The target was a DUF6922 domain-containing protein from Bacteroidota.

Target sequence: MQHDSGILSQFSKHLFWDIDTFELDINVHAKFIISKVIQYGNYTDWKLLVKCYGINLIVKNAQKIRELDKRTASFLAIIGEVPKASFLCYSTKPSTPKHWGF

Starting minibinder: QALLKKKLSKIEIVHAIISALIGEDPEAVASEEEFLNKRLRLKKYKKKIKKPPPPKTLVDQIADKIVEVINENPGASPETIADNILDVIL

A model of the two together, with the target as the first chain:
């Protein structure tokens, strides 16, 4: 199943500010696009993402994001019907804060 | 005898989503249907009007959509509210 490249223009431009969208392909770069939307997208981006990929693929990619916000991970775990512990952001023990200043 | 995997009902899923994104209500576990009814009644206490917040995350925006569905469907059954919420967020 192929989505044309025109659908990428429907995502918020801030998601890809550092990339020429002509170099993105909805099928080839699915992991990248999913990661950007679930971390930085708005509601409209989310609805488009679900339409493009489906919940299962979105959740599968989100499980691998070590620094995913735990509230977002909890939401995705619920709709994906998977345990929260299956997300790296829950399974990873904090070794250092992500604060600068040390 | 190990029932670790269970399917959640529509109402249970929506209850869990509301708890994760909007807040926890320890009293709500008694009944998902009663939880939604309490939620609808509690909006009478007008939620604190948000000051201009920092840029919202995706889940903040999804939470806003859920609240919008609740507010736009006064008197709707818990089943109808759950259906509408799932339609909006999925």
């Amino acid at each position: 199943m192929q989505h044309d490249s025109g659908i990428l223009s429907q995502f918020s431009k801030h998601l890809f500010w550092d990339i020429d969208t002509f170099e993105l392909d909805i099928n080839v770069h699915a992991k990248f696009i999913i990661s950007k939307v679930i971390q930085y997208g708005n509601y409209t981006d989310w609805k488009l993402l679900v339409k493009c990929y489906g919940i299962n693929l979105i959740v599968k990619n989100a499980q691998k994001i070590r620094e995913l916000d735990k509230r977002t991970a909890s939401f995705l775990a619920i709709i994906g019907e998977v345990p929260k512990a299956s997300f790296l952001c829950y399974s990873t023990k904090p070794s250092t804060p992500k604060h600068w200043g040390f | 005898q190990a029932l670790l995997k269970k399917k959640l009902s529509k109402i249970e899923i929506v209850h869990a989503i509301i708890s994760a994104l909007i807040g926890e209500d320890p009293e709500a576990v008694a009944s998902e249907e009663e939880f939604l009814n309490k939620r609808l009644r509690l909006k009478k206490y007008k939620k604190k009007i948000k000051k201009p917040p920092p840029p919202k995350t995706l889940v903040d925006q999804i939470a806003d959509k859920i609240v919008e569905v609740i507010n736009e469907n006064p008197g709707a059954s818990p089943e109808t509210i759950a259906d509408n919420i799932l339609d909006v967020i999925l």

All structures and outcomes below are computed predictions, with no experimental check.

## Design 1

The binder edits K7L/I17L/L21N/L58F were predicted to diminish binding greatly against the parent, here the starting sequence. Binder I17 had rested on target F75, I78 and I79, and binder L21 on target F75, but neither replacement kept that packing. F58 reached beyond the leucine's partners, target N42 and W46, to I38, T72 and F75, and the binder sat differently. Losing helix 1's hydrophobic grip probably outweighed the ring's wider reach.

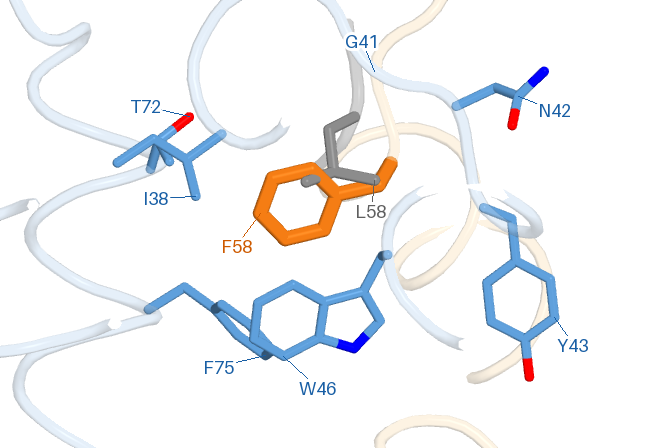
L58F, with the old side chain gray, the new one orange, and target I38, G41, N42, Y43, W46, T72 and F75 blue. Only one of the repeated predictions is pictured each time, with dashes for its possible hydrogen bonds; the text counts only contacts that most of the models share.

## Design 2

L21I/L58M/V88F/I89Q was far inferior by the score, and no reliable binding mode emerged. In the parent's helix 4, V88 lay against target Y43 and I89 against target F75. A bulky ring and a polar amide may have fitted poorly there.

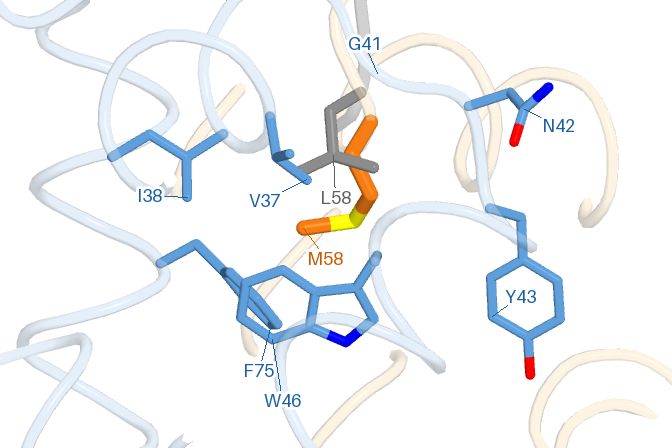
L58M beside target I38, N42, W46 and F75.

## Design 3

With A16R/A20S/L21Y/L90Y, predicted binding diminished. Binder S20 gained a hydrogen bond to target S74, and Y90 one to the backbone of target I79, while R16 still lay on target I78. However, target R71 lost its backbone-mediated hydrogen bond with binder position 21 and its packing with binder V59, which may have cost more than the new polar contacts returned.

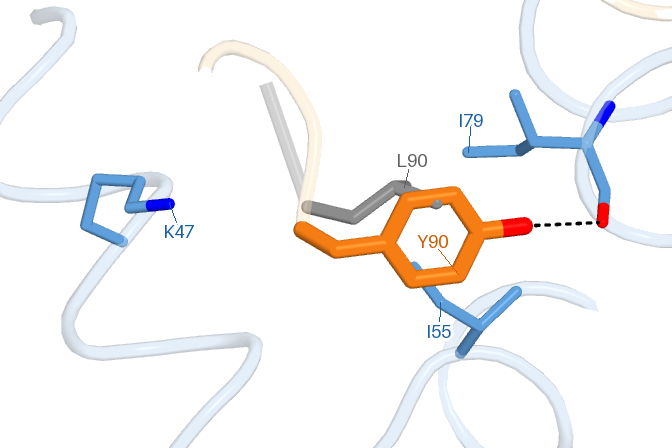
L90Y with target K47, I55 and I79.

## Design 4

L21D/L58S/Q61L/I89R was predicted to diminish binding sharply, and the binder could not be placed with confidence. The parent's L21, L58 and I89 had covered target F75 and W46. Burying polar or charged replacements on those rings would mean shedding water with little compensation, a likely source of the loss.

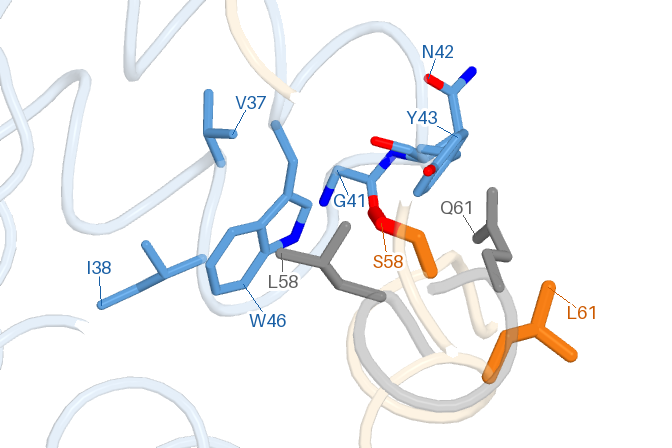
L58S/Q61L near target I38, N42, Y43 and W46.

## Design 5

I17V/L58K/Q61L/V88Y came out much inferior by the score, with no trustworthy complex to inspect. Lysine put a charge where binder L58 had met target W46, and valine shortened the side chain that had spanned target F75, I78 and I79. Either could have weakened the hydrophobic contact.

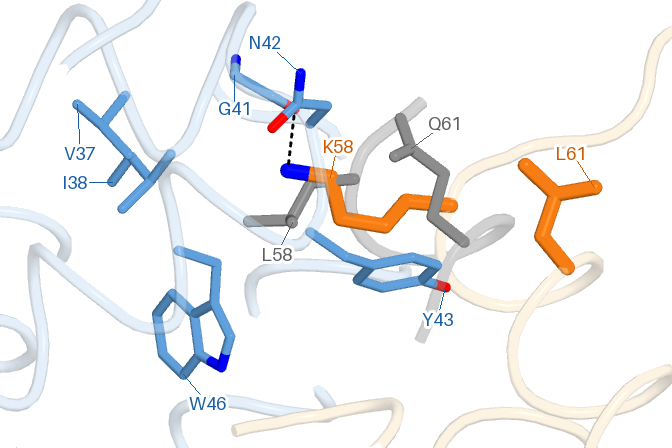
L58K/Q61L alongside target G41, N42, Y43 and W46.

## Design 6

For I17P/V59I/Q61M/I62A, the prediction was greatly diminished binding and an uncertain placement. Proline lacks the backbone NH needed within a helix and may have distorted helix 1. Alanine also removed most of binder I62, which had leaned on target W46 and F75.

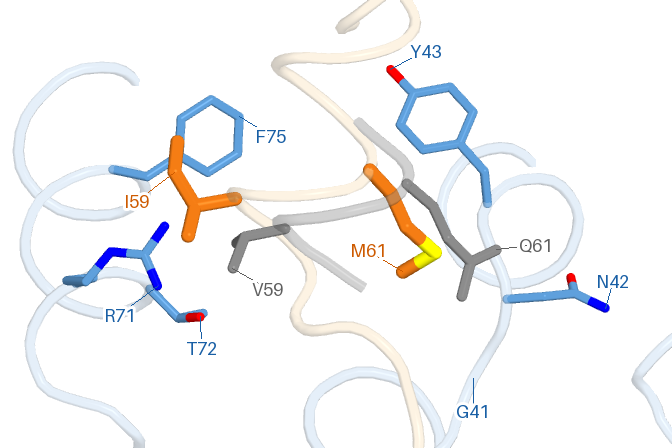
V59I/Q61M with target N42, Y43, R71, T72 and F75.

## Design 7

L21Q/Q61N/I62F/L90F was, by the score, far inferior to the parent. Its contacts could not be read reliably. Glutamine may have been too polar to replace binder L21 on target F75, and phenylalanine too large for the site of binder I62 against target W46 and F75.

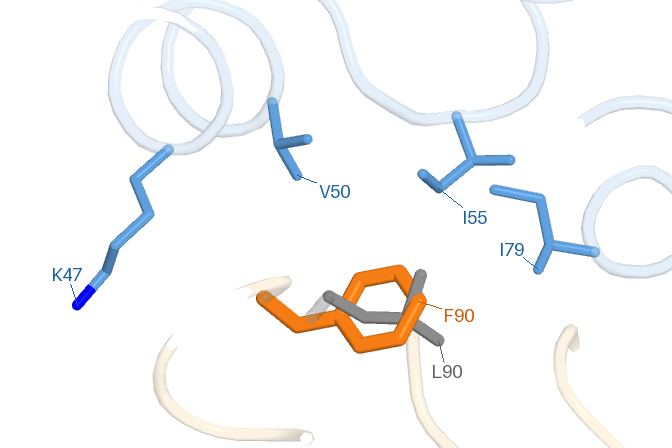
L90F near target K47, V50, I55 and I79.

## Design 8

L21F/V59K/D60E/Q61Y diminished predicted binding severely and left the binding mode unresolved. In the parent, V59 touched target R71, T72 and F75, and D60 formed a salt bridge with that arginine. A lysine at 59 plausibly brought both crowding and charge repulsion.

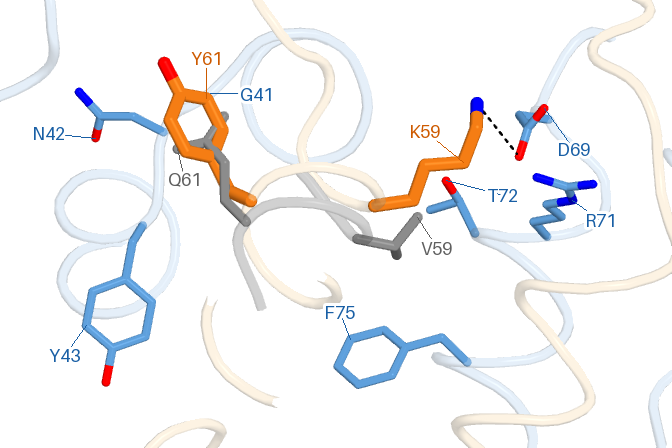
V59K/Q61Y among target N42, Y43, D69, R71, T72 and F75.

## Design 9

V59A/Q61S/V88A was predicted to boost binding and became the new parent. Binder A59 stayed against target R71 but gave up the valine's contacts with T72 and F75. S61 kept the glutamine's contact with target N42 and its hydrogen bond to the backbone of target Y43, and now also packed against that tyrosine. A88 lost its packing on target Y43 but retained backbone hydrogen bonds to Y43 and K47.

All three side chains shrank, which may have let helices 3 and 4 settle more comfortably, though their contributions could not be separated.

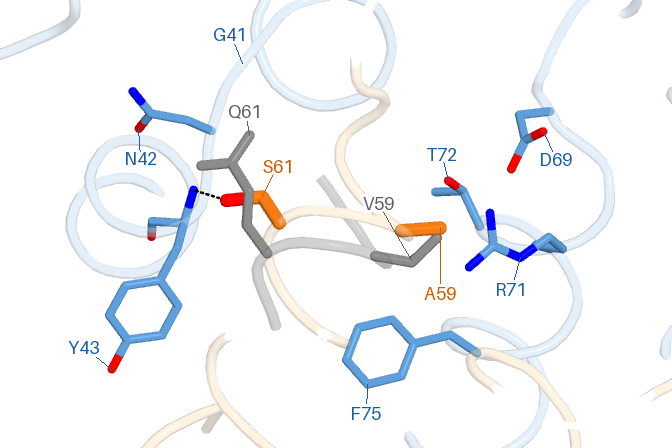
V59A/Q61S among target N42, Y43, D69, R71, T72 and F75.

## Design 10

Against the new parent, L21F/L58W/D60E was far inferior by the score and gave no dependable complex. Binder L58 had nestled among target I38, N42 and W46, where tryptophan may have been too bulky. D60E kept the charge, but its extra length could have misaligned the salt bridge to target R71.

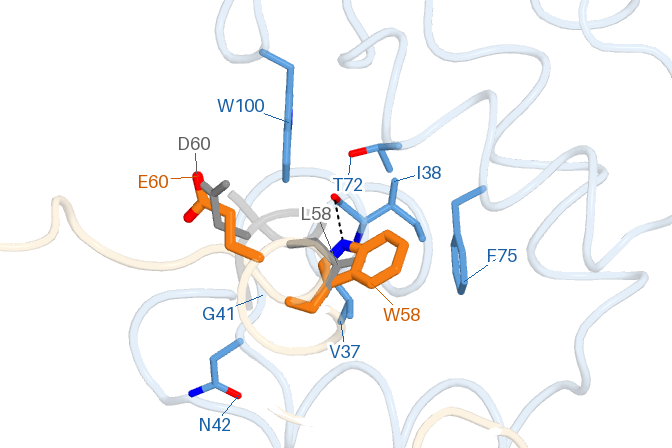
L58W/D60E with target I38, N42, T72, F75 and W100.

## Design 11

L21N/A59G/L90R was expected to diminish binding heavily, and the binder's position was uncertain. The edits removed nonpolar side chains from target F75, R71 and I79, respectively. Glycine's flexibility may also have loosened the start of helix 3.

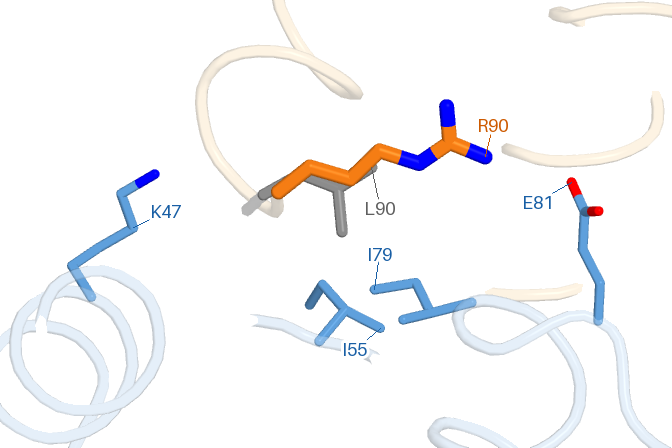
L90R beside target K47, I55, I79 and E81.

## Design 12

A16V/K65H/D87V proved much inferior by the score. Binder V16 still met target I78, and H65 added a hydrogen bond while staying packed on target Y43. But V87 lost the aspartate's backbone hydrogen bond to target K47, and binder I17 slipped off target I78. Those losses, or the removal of an acid near the lysine, may have been responsible.

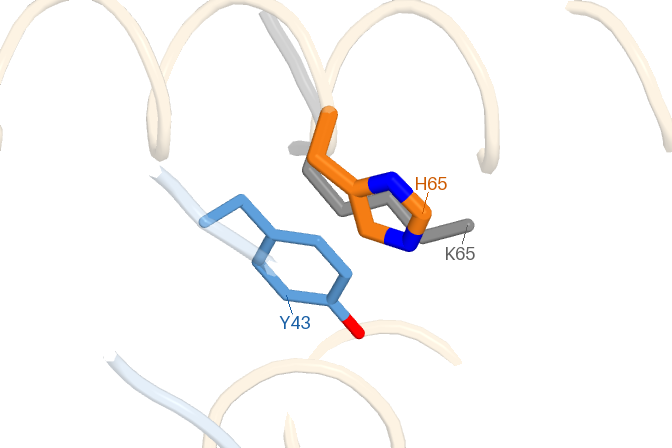
K65H next to target Y43.

## Design 13

With E27D/T57I/L58S/L90Q, modelled binding diminished greatly, and no credible arrangement was found. Binder E27 had made no lasting contact and T57 only glancing ones, while L90 had lain on target I79. The likeliest problem was serine, too small and polar to replace binder L58 against target I38 and W46.

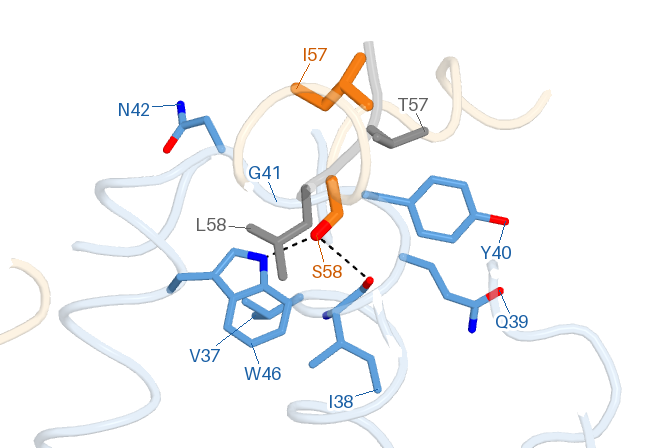
T57I/L58S near target I38, Y40, G41, N42 and W46.

## Design 14

I13L/A63W/I89E was far inferior by the score. Binder L13 only grazed target I78, W63 made no stable target contact, and E89 kept the isoleucine's backbone hydrogen bond to target W46 and its contact with F75. Binder I17 lost target I78, but the contacts hardly explained so large a drop. Holding a carboxylate against an aromatic surface may have been the hidden cost.

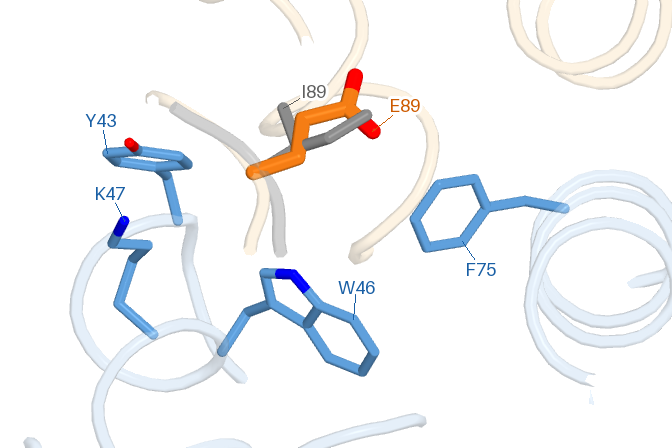
I89E with target Y43, W46, K47 and F75.

## Design 15

K65W/A88E/L90F was predicted to diminish binding by a wide margin. Binder W65 stayed on target Y43, E88 gained a hydrogen bond to that tyrosine and a salt bridge to target K47, and F90 reached target I55. Meanwhile, position 88 lost its backbone bond to target K47, and binder I17, L58 and S61 lost packing on target I79, N42 and Y43, respectively. The larger side chains may have pried the central interface apart.

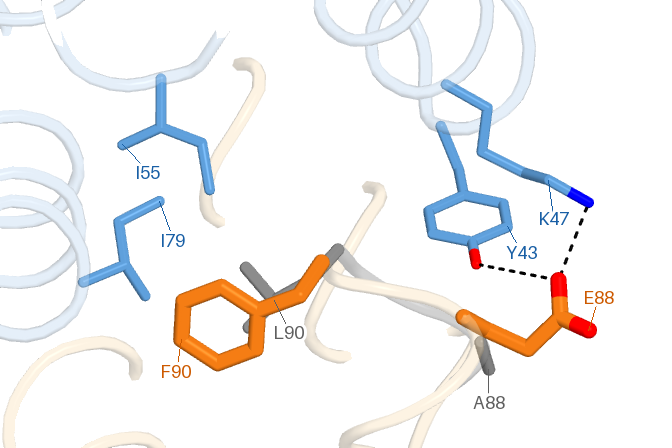
A88E/L90F alongside target Y43, K47, I55 and I79.

## Design 16

I17L/K65H/D87E/L90M was inferior to the parent by the score. Binder L17 kept the isoleucine's partners, H65 added a hydrogen bond to target Y43, and M90 added packing on target I55. The visible loss was the backbone hydrogen bond from position 87 to target K47. Design 12 lost it too, but both carried K65H, so the cause remained open.

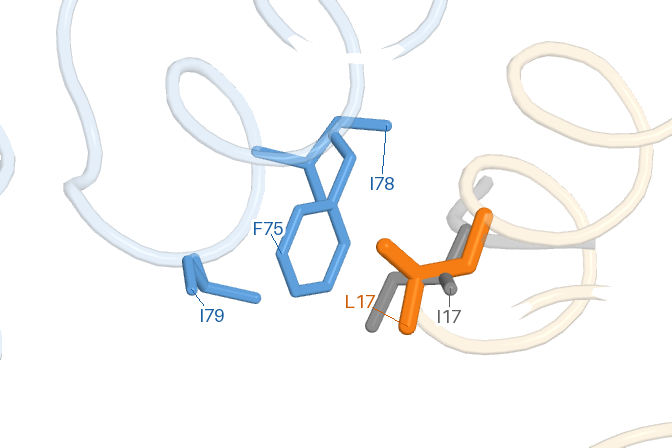
I17L against target F75, I78 and I79.

## Design 17

K6R/Y45R/I89V/L90Q was superior by the score, and all four edits passed into the parent. Binder V89 preserved the backbone hydrogen bond to target W46 and the packing on F75, while Q90 traded the leucine's hold on target I79 for light contact with K47, V50 and I79. Neither new arginine engaged the target steadily.

Elsewhere, binder T57 gained packing on target D69 and a hydrogen bond to target R71, while binder R39 came near that arginine's like charge. The T57 contacts had also appeared in designs 12 and 15, so the contacts did not clearly explain the gain.

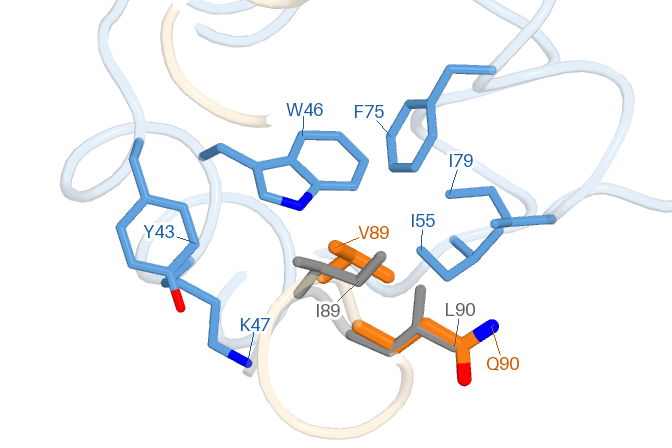
I89V/L90Q with target Y43, W46, K47, I55, F75 and I79.

## Design 18

L4V/L58E/K65P diminished predicted binding drastically and yielded no reliable complex. The parent's L58 was now surrounded by target I38, N42, W46 and T72, probably a poor place for a charge. Proline may also have kinked helix 3 where binder K65 had rested on target Y43.

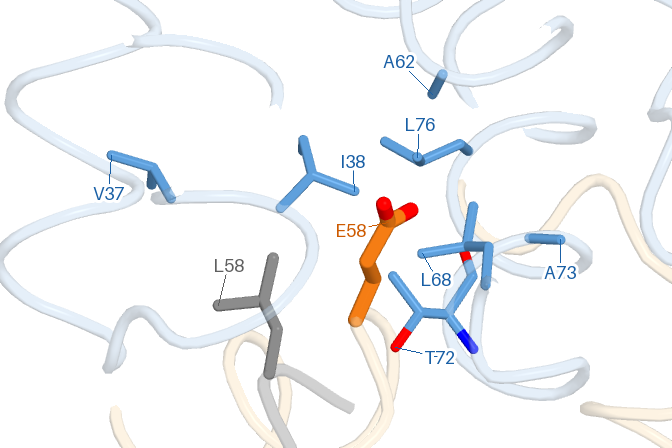
L58E, overlaid on the parent's pose, with target V37, I38, L68, T72 and L76.

## Design 19

G23W/L58Y/D60E was much inferior by the score, with no well-defined binding mode. Tyrosine may have overfilled the site of binder L58. The other edits enlarged a loop glycine that had skimmed target R71 and lengthened the acid paired with that arginine, so they could also have contributed.

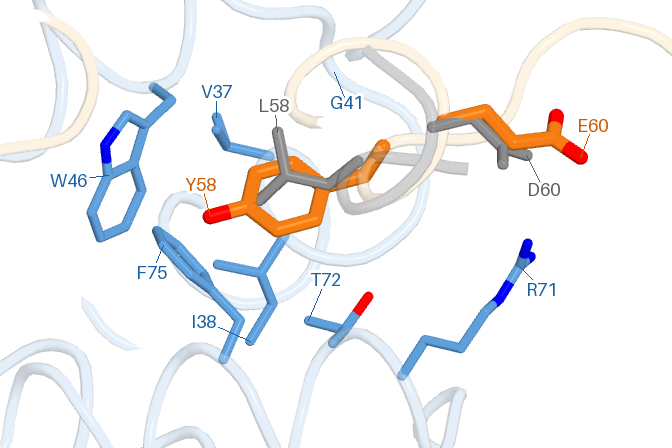
L58Y/D60E near target I38, W46, R71, T72 and F75.

## The best design and what the target favored

Design 17 was the best overall and far superior to the start by the score. It carried K6R/Y45R/V59A/Q61S/V88A/I89V/L90Q, and its interface was predicted with confidence.

Final sequence: QALLKRKLSKIEIVHAIISALIGEDPEAVASEEEFLNKRLRLKKRKKKIKKPPPPKTLADSIADKIVEVINENPGASPETIADNILDAVQ

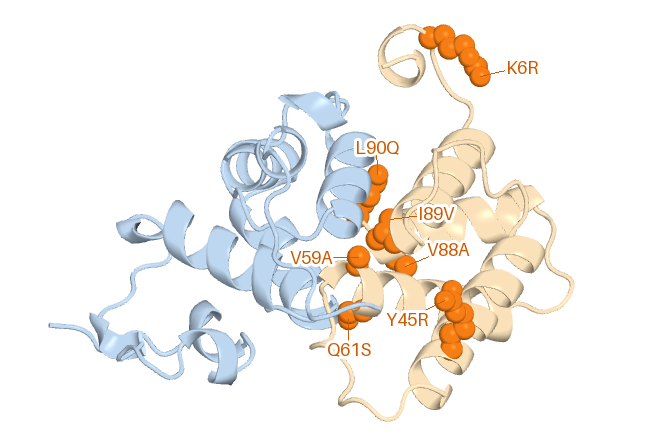
The whole final complex, with the target pale blue, the binder pale orange, and side chains that differ from the start as orange spheres.

The predictions favored a core of medium-sized aliphatic side chains: binder I17 on target F75, I78 and I79; L21 and V89 on target F75; I62 on target W46 and F75; and L58 among target I38, N42, W46 and T72. Every design that replaced binder L21 or L58 fared worse, although edits always came in groups, so individual preferences remained inferences.

Around that core, the predictions favored small binder residues, with alanine at 59 and 88 and serine at 61. They also favored keeping binder D60 paired with target R71, K65 against target Y43, and backbone hydrogen bonds from positions 87, 88 and 89 to target K47, Y43 and W46. Position 90 did not need to be hydrophobic.

They disfavored charged, polar or aromatic replacements in the core, prolines in the contacting helices, and added bulk at the rim, where extra hydrogen bonds or a new salt bridge were no guarantee of stronger predicted binding.